Biochemist: How does a helical binder grip a site made of strands and loops, where greasy side chains lie among charges and backbone groups that need hydrogen-bond partners? The target is a YabP/YqfC family sporulation protein from Eubacteriales, possibly just one domain of it, and the binder is a 76-residue minibinder.

Target: MQEKKTPAARPAESPAAKLPHHLIVEDRGVLTATGVTRVVSCDETGATLETQQGTLLVGGEGLSVSELSIQTGEVKIFGRIESVQYTEPAPAAGGLWRRLLR

Starting binder: NGGEEGEEAALRASLSRMLRTLKVLALQAVHEPTPPNLELFTRVYIRAVRKARKMPKFLRKFTDTFESAVAAVAAQ

Predicted complex (target, then binder):
């Protein structure tokens, strides 16, 4: 009973649908992420991407963001990948609520 | 000035990377025109133009490519 997705989903739906998140790093030269909801920042040394699973921080050199698919939230980052880090999403409602109930 | 040719190649590569990134940021800003998305696009665009002014012959290619990308996004 953890799914908040309603059976009222329609073909012409609003952007609240789930976006499955995958992360693939190939040879530290290409990073492919799906389920990216927004590119928050990007330059040649770093990129910050929002996902429904948290904020993804990519660090490196010569980075560029070269693809974005609105439907799947697919993003490709090219360059020399030096670090990949997640931080928890800021919304406290779901996580904080459950911790308080414990 | 062999060092200058190496620096020009590095600048051209940096501008090409920024152009690819700008196409993505433009698509995002058109799809979701929020102040943060518009500010991000604008900041990267201004930085790219400032770098391109150091290479006037590349500036035309950059401008033409960018205008084509914006037109393609706007046609959606």
């Amino acid at each position: 009973m953890q799914e908040k997705k309603t059976p009222a989903a329609r073909p012409a739906e609003s952007p609240a649908a789930k976006l499955p998140h995958h992360l693939i790093v190939e040879d530290r030269g290409v990073l492919t992420a799906t389920g990216v909801t927004r590119v928050v920042s990007c330059d040649e040394t770093g990129a910050t991407l929002e996902t429904q699973q948290g904020t993804l921080l990519v660090g490196g050199e010569g980075l560029s963001v070269s693809e974005l698919s609105i439907q799947t939230g697919e993003v490709k980052i090219f360059g020399r990948i030096e670090s990949v880090q997640y931080t928890e999403p800021a919304p406290a409602a779901g996580g904080l609520w459950r911790r308080l109930l414990r | 000035n062999g060092g200058e040719e190496g620096e020009e190649a590095a600048l051209r590569a940096s501008l090409s990377r920024m152009l690819r990134t700008l196409k993505v940021l433009a698509l995002q800003a058109v799809h979701e025109p929020t102040p943060p998305n518009l500010e991000l696009f604008t900041r990267v665009y201004i930085r790219a133009v400032r770098k391109a002014r150091k290479m006037p012959k590349f500036l035309r290619k950059f401008t033409d490519t960018f205008e084509s990308a914006v037109a393609a996004v706007a046609a959606q």

Structural biologist: Every structure and binding outcome here is computed, and none is measured. The binder's first helix runs from the target's acidic E44, along the strand holding S64, V65 and S66, to the loop residues L68 and I70. It also meets target R38, V39 and C42, while the second helix touches R38, V39 and S41. Each variant carries replacements in the baseline, meaning the best binder so far.

Biochemist: Is the Q28M variant predicted to bind less or more avidly than the starting design?

Structural biologist: Less avidly. Q28, in the first helix, rests against target R38 and V39 and hydrogen-bonds to the V39 backbone. Methionine keeps only the V39 packing, and binder L27 loses touch with target L68. Binder T21 gains packing on target V65, but that apparently cannot repay the loss of the amide.

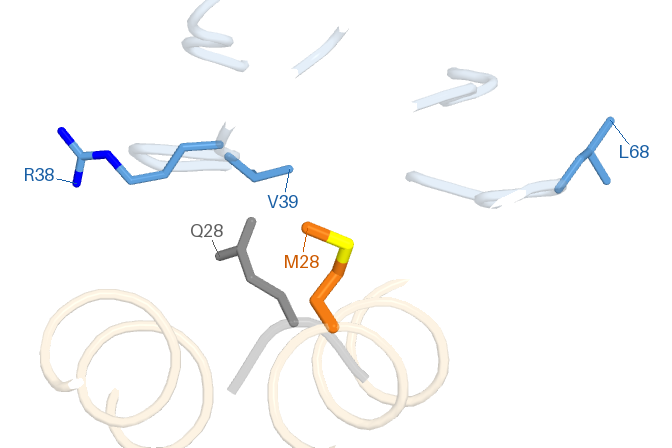
Q28M beside target R38, V39 and L68, with the old side chain gray, the new one orange and target residues blue. In every panel, a dashed line is a polar contact in that particular model; the description keeps to bonds found in a majority of the models.

Biochemist: Might S14F+N37W be expected to bind more poorly?

Structural biologist: Yes, much poorer binding is expected. S14 hydrogen-bonds to target E44, and N37, in the second helix, leans on target R38. With aromatic rings at both positions, no reliable complex emerges. Lost polarity or added bulk could be responsible, at either site.

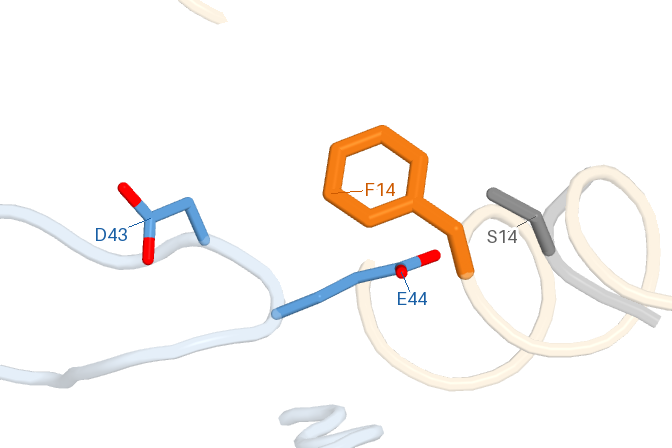
S14F near target D43 and E44, with the variant laid onto the earlier pose.

Biochemist: Could R20P+T21A weaken the interaction?

Structural biologist: Unlikely; it is predicted to strengthen it, and this becomes the baseline. Proline lies against target S66 as arginine did. Alanine gives up threonine's extra hydrogen bond to target V65 but keeps the one between their backbones. Binder R17 gains a backbone hydrogen bond with target S64, while binder V24 leaves E67. Smaller residues may let the helix settle closer, though proline usually strains helices and neither replacement can take sole credit.

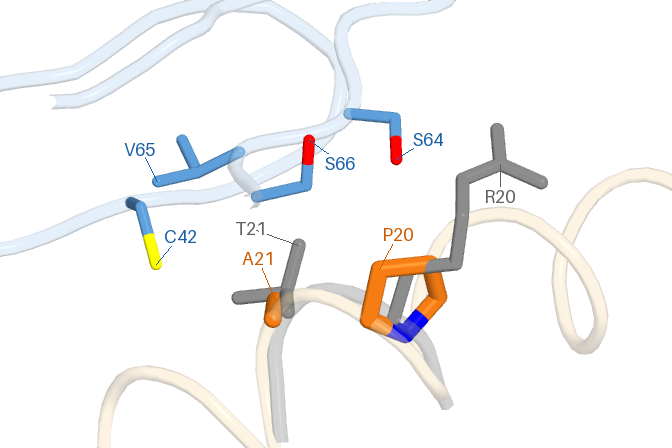
R20P+T21A with target C42, S64, V65 and S66.

Biochemist: Suppose I'm considering ordering H31I. Should it bind better or worse than the baseline?

Structural biologist: Worse; predicted binding drops. H31 lies against target I70, whereas isoleucine finds no lasting partner, and binder L27 also loses L68 and I70. The ring seems to support this end of the interface in a way that a branched hydrocarbon does not.

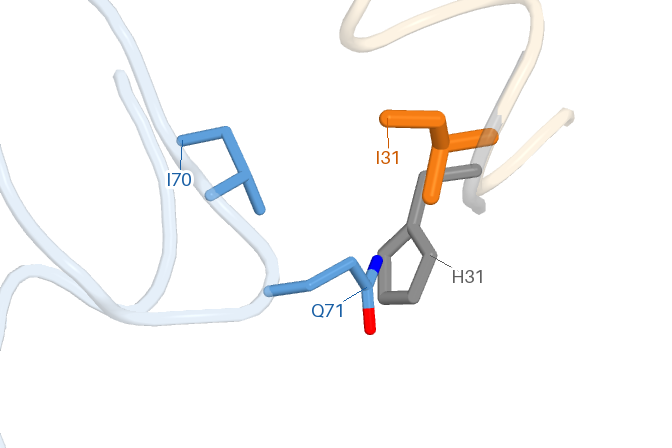
H31I near target I70 and Q71.

Biochemist: Would you expect L25K+Q28F to help the binder engage the target?

Structural biologist: No, it should hinder engagement severely. L25 sits against target V39 and C42, and Q28 bonds to the V39 backbone. The variant has no dependable placement. Lysine brings charge to a nonpolar patch and phenylalanine removes the amide, so either could be to blame.

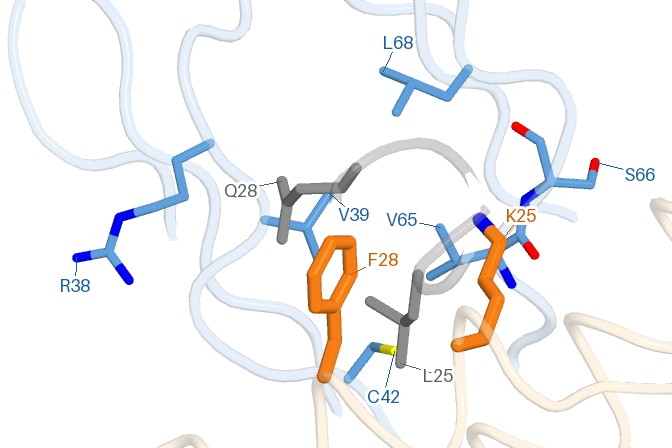
L25K+Q28F laid onto the earlier pose, near target R38, V39, C42 and V65.

Biochemist: In what direction, if any, would P20S+L27I move binding?

Structural biologist: Upward, by prediction, so both replacements join the baseline. Position 20 trades packing on target S66 for a hydrogen bond to the V65 backbone, while I27 covers target L68 and I70 as leucine did. Binder R17 loses its backbone bond with S64. Serine's new bond and relief from proline are plausible causes, but isoleucine may contribute too.

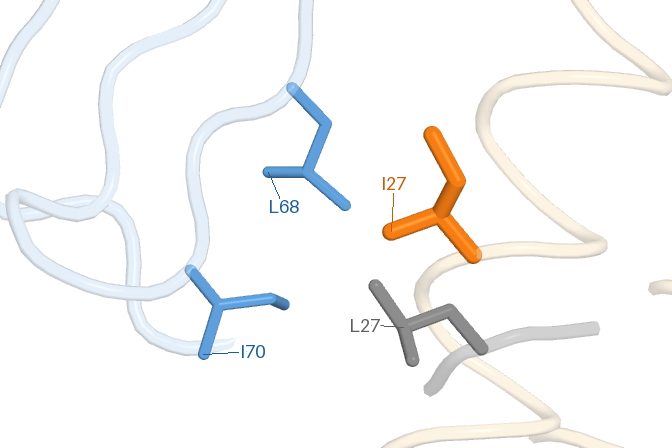
L27I beside target L68 and I70, with the old binder laid onto the new pose.

Biochemist: Would R17E+A21I bind less or more avidly than this baseline?

Structural biologist: Far less avidly, the prediction says. R17 forms a salt bridge with target E44 and lies along G62 and S64, while A21 bonds to V65 backbone to backbone. No convincing complex remains. Glutamate probably repels E44, and isoleucine may crowd the close approach to the strand.

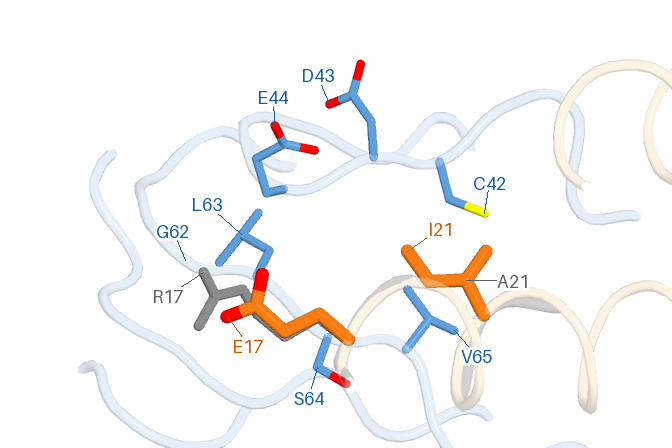
R17E+A21I with target C42, E44, G62, S64 and V65.

Biochemist: Might V24I be expected to bind more poorly?

Structural biologist: Yes, poorer binding is expected. V24 nestles against target V65, S66 and L68. Isoleucine keeps these and adds E67, so the contacts alone do not explain the decline. Perhaps the space already suits valine.

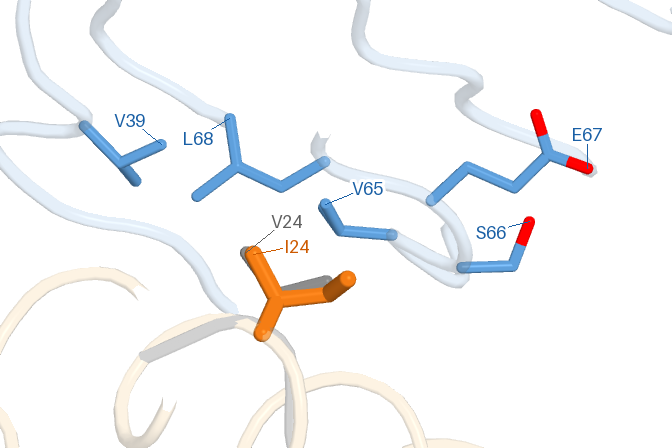
V24I among target V65, S66, E67 and L68.

Biochemist: Could R17H weaken the interaction?

Structural biologist: Yes, it likely weakens it greatly. Histidine still touches target E44, G62 and S64, but the salt bridge with E44 gives way to a hydrogen bond. Since histidine is shorter and mostly neutral, I infer that arginine's charge and reach matter here.

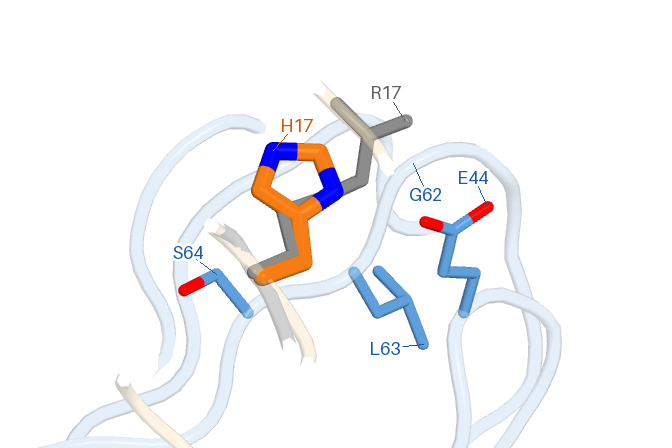
R17H with target E44, G62, L63 and S64.

Biochemist: If I ordered S20L+I27V, should I expect better or worse binding?

Structural biologist: Much worse; predicted binding falls steeply. Leucine loses serine's bond to the target V65 backbone and only grazes S64, V65 and S66. Valine still meets target L68 and I70, with less hydrocarbon to offer. The lost bond is the visible change, but the effects cannot be separated.

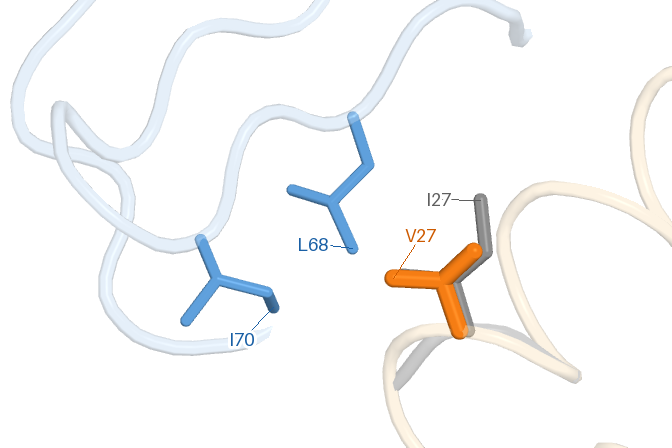
I27V beside target L68 and I70.

Biochemist: Would you expect S14R+I27K to help engagement?

Structural biologist: No, it should hinder it badly. The baseline has S14 bonding to target E44 and I27 against L68 and I70, but the variant finds no trustworthy pose. Arginine could in principle pair with E44, whereas lysine puts a charge against greasy side chains.

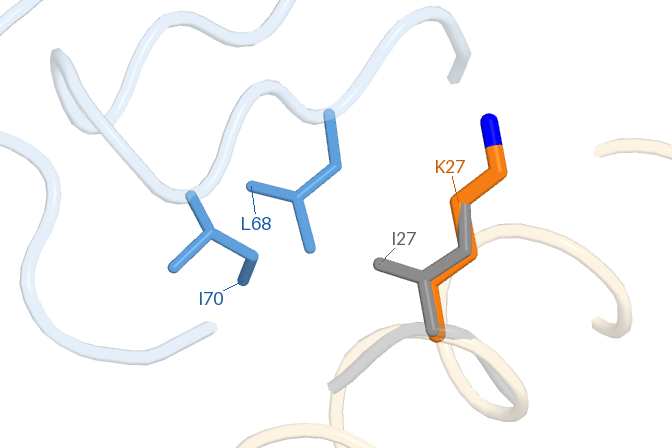
I27K near target L68 and I70, with the variant laid onto the earlier pose.

Biochemist: Which way, if any, would S14R alone move binding?

Structural biologist: Upward in the prediction, making it the new baseline. Serine's hydrogen bond to target E44 becomes a salt bridge with added packing, so binder R14 and R17 now share that carboxylate. This also points to I27K as the damaging replacement in the previous pair.

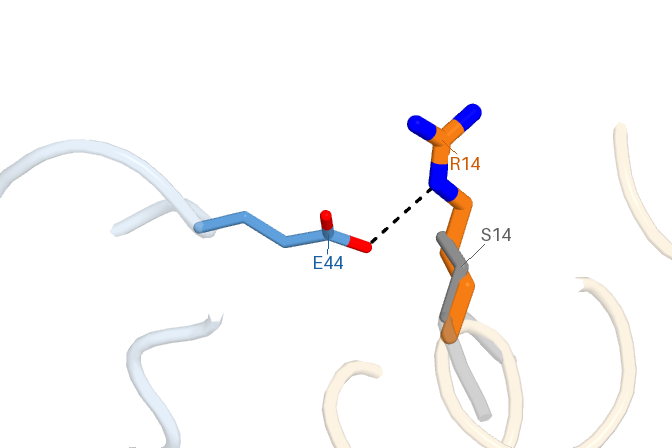
S14R beside target E44.

Biochemist: Is R14Y+V24F predicted to bind less or more avidly?

Structural biologist: Far less avidly. Tyrosine cannot reproduce the salt bridge from R14 to target E44, and phenylalanine may be too large for valine's place against V65, S66 and L68. The complex is too uncertain to assign new contacts or divide the blame.

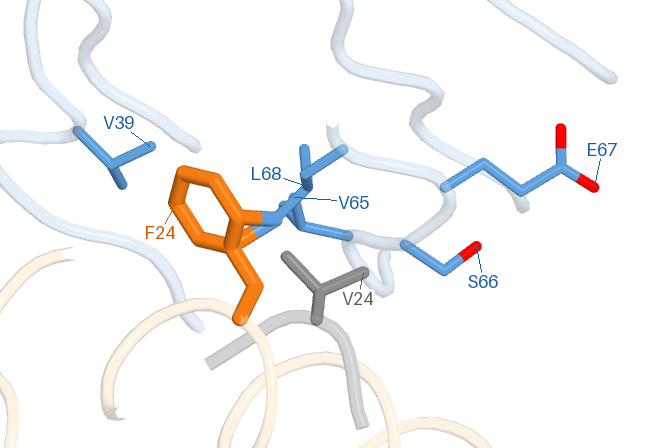
V24F among target V39, V65, S66, E67 and L68.

Biochemist: Might R14Y+R17Q be expected to bind more poorly?

Structural biologist: Yes, far more poorly. Both salt bridges to target E44 disappear, neither new residue holds a consistent contact, and the binder adopts a different pose. That suggests the arginines help position the helix as well as attract it.

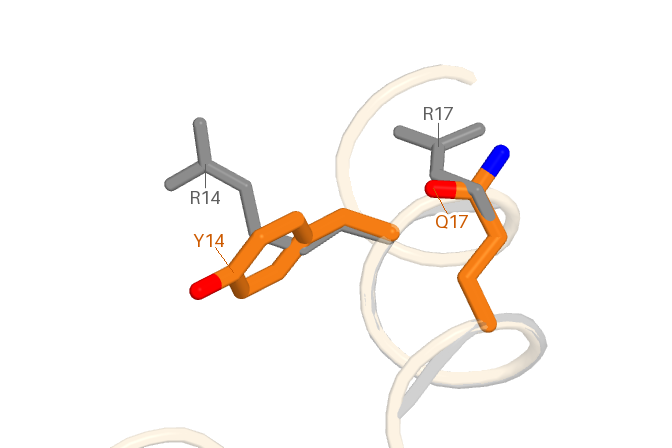
R14Y+R17Q, with the old binder laid onto the new pose and no target residue close enough to draw.

Biochemist: Could R14A+R17S weaken the interaction?

Structural biologist: Yes, it likely weakens it sharply. Alanine has no stable partner, and serine hydrogen-bonds to target S64 instead of pairing with E44. The pose shifts, and binder N37 loses target R38. Small residues apparently compensate no better than larger neutral ones for the missing charges.

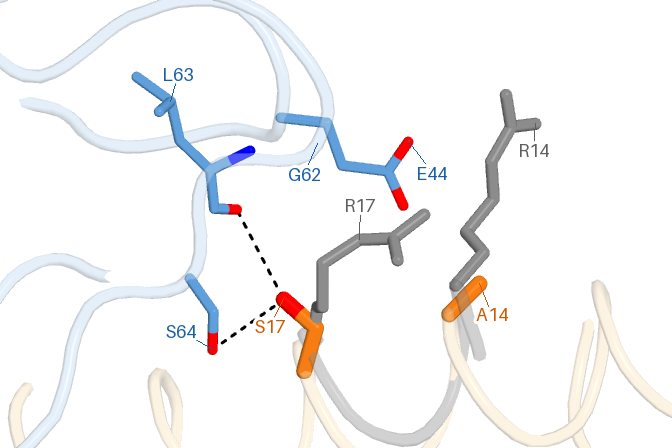
R14A+R17S with target E44, G62, L63 and S64.

Biochemist: Were I to order S20W, should it bind better or worse than the baseline?

Structural biologist: Worse; predicted binding drops. Tryptophan rests on target S66, and binder V24 picks up E67, but the hydrogen bond to the V65 backbone is gone. This single replacement supports the idea that a small hydroxyl side chain is worth more here than a broad surface.

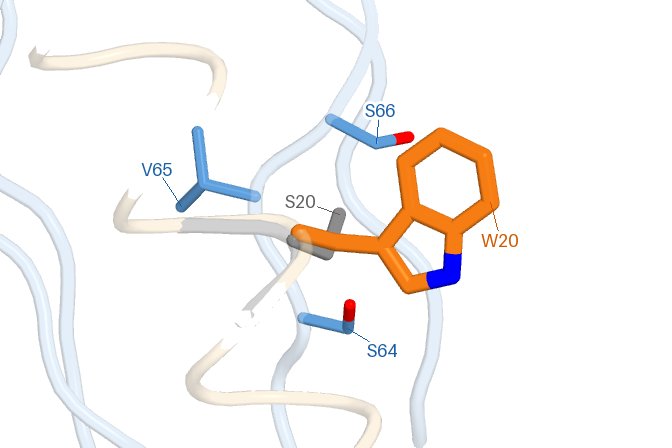
S20W beside target S64, V65 and S66.

Biochemist: Would you expect Q28L to help engagement?

Structural biologist: No, it should hinder it greatly. Glutamine's packing on target R38 and V39 and its bond to the V39 backbone give way to a complex with no reliable arrangement. Like methionine, leucine lacks the amide, which strengthens the inference that this position needs a hydrogen-bonding group.

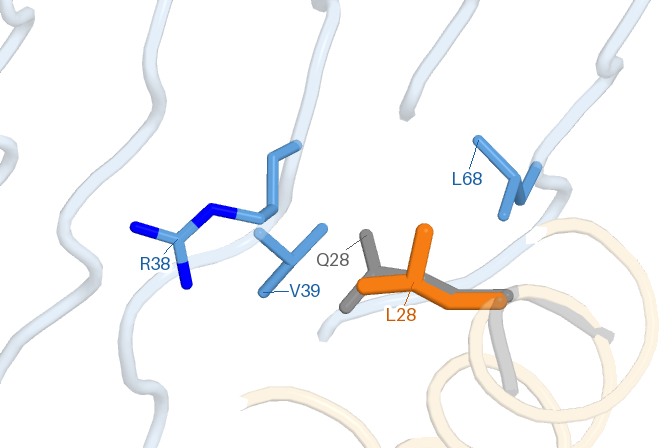
Q28L laid onto the earlier pose, near target R38, V39 and L68.

Biochemist: In what direction would V24A+L25V move binding?

Structural biologist: Steeply downward, by prediction. V24 meets target V65, S66 and L68, and L25 meets V39 and C42. With both shortened, the binder has no credible placement, perhaps because the nonpolar middle of the interface is left underfilled.

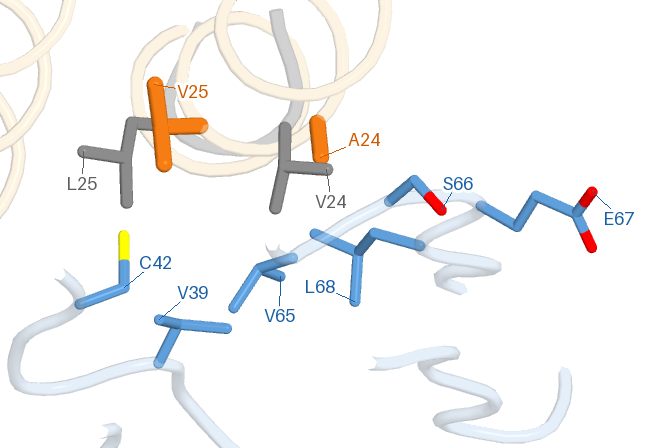
V24A+L25V with target V39, C42, V65, S66 and L68.

Biochemist: Is S20D+L25F predicted to bind less or more avidly?

Structural biologist: Less avidly. Aspartate touches target S66 without serine's bond to V65, and phenylalanine keeps target V39 but swaps C42 for V65. Binder N37 gains a hydrogen bond to R38, yet binder R14, R17 and L40 lose packing on target E44, G62 and S41, respectively. Either replacement could be unsettling the fit.

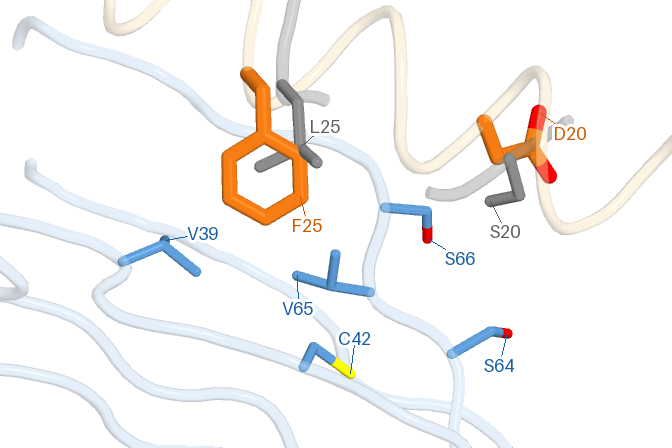
S20D+L25F with target V39, C42, S64, V65 and S66.

Biochemist: Which design comes out best overall?

Structural biologist: The one carrying S14R+R20S+T21A+L27I relative to the start. Its predicted binding is far better, and its interface is modelled with confidence.

Final binder: NGGEEGEEAALRARLSRMLSALKVLAIQAVHEPTPPNLELFTRVYIRAVRKARKMPKFLRKFTDTFESAVAAVAAQ

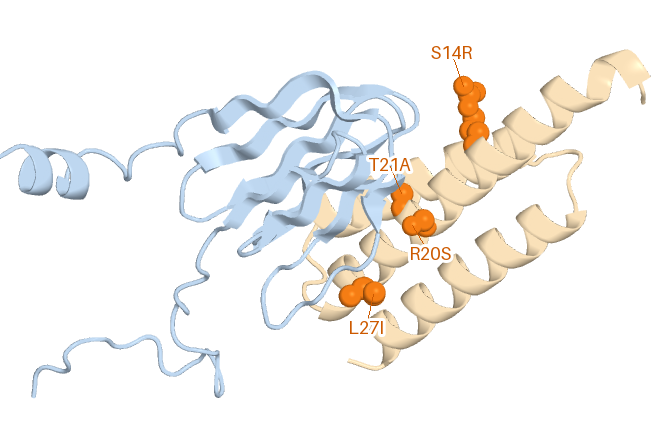
The final complex, with the target pale blue, the binder pale orange and side chains that differ from the start as orange spheres.

Biochemist: What does this target want from a binder?

Structural biologist: The predictions favor a helix with a charged anchor, a snug nonpolar face and hydrogen bonds to the target backbone. Arginines at binder positions 14 and 17 pair with target E44. Serine at 20 and glutamine at 28 bond to the backbones of target V65 and V39. Alanine at 21 suits the close approach to the strand, though it is never assessed alone.

The nonpolar face favors valine at 24 against target V65, S66 and L68, leucine at 25 against V39 and C42, and isoleucine at 27 against L68 and I70. Binder H31 also covers I70. From the second helix, N37 rests on target R38, and L40 on V40 and S41.

The predictions argue against removing the positive charges facing E44, putting lysine on the nonpolar face, exchanging the backbone-bonding side chains for greasy ones, or resizing positions 24 and 25, although some of that evidence comes from paired replacements. Even one extra carbon at position 24 lowers predicted binding, so touching more of the target is no guarantee of a better fit.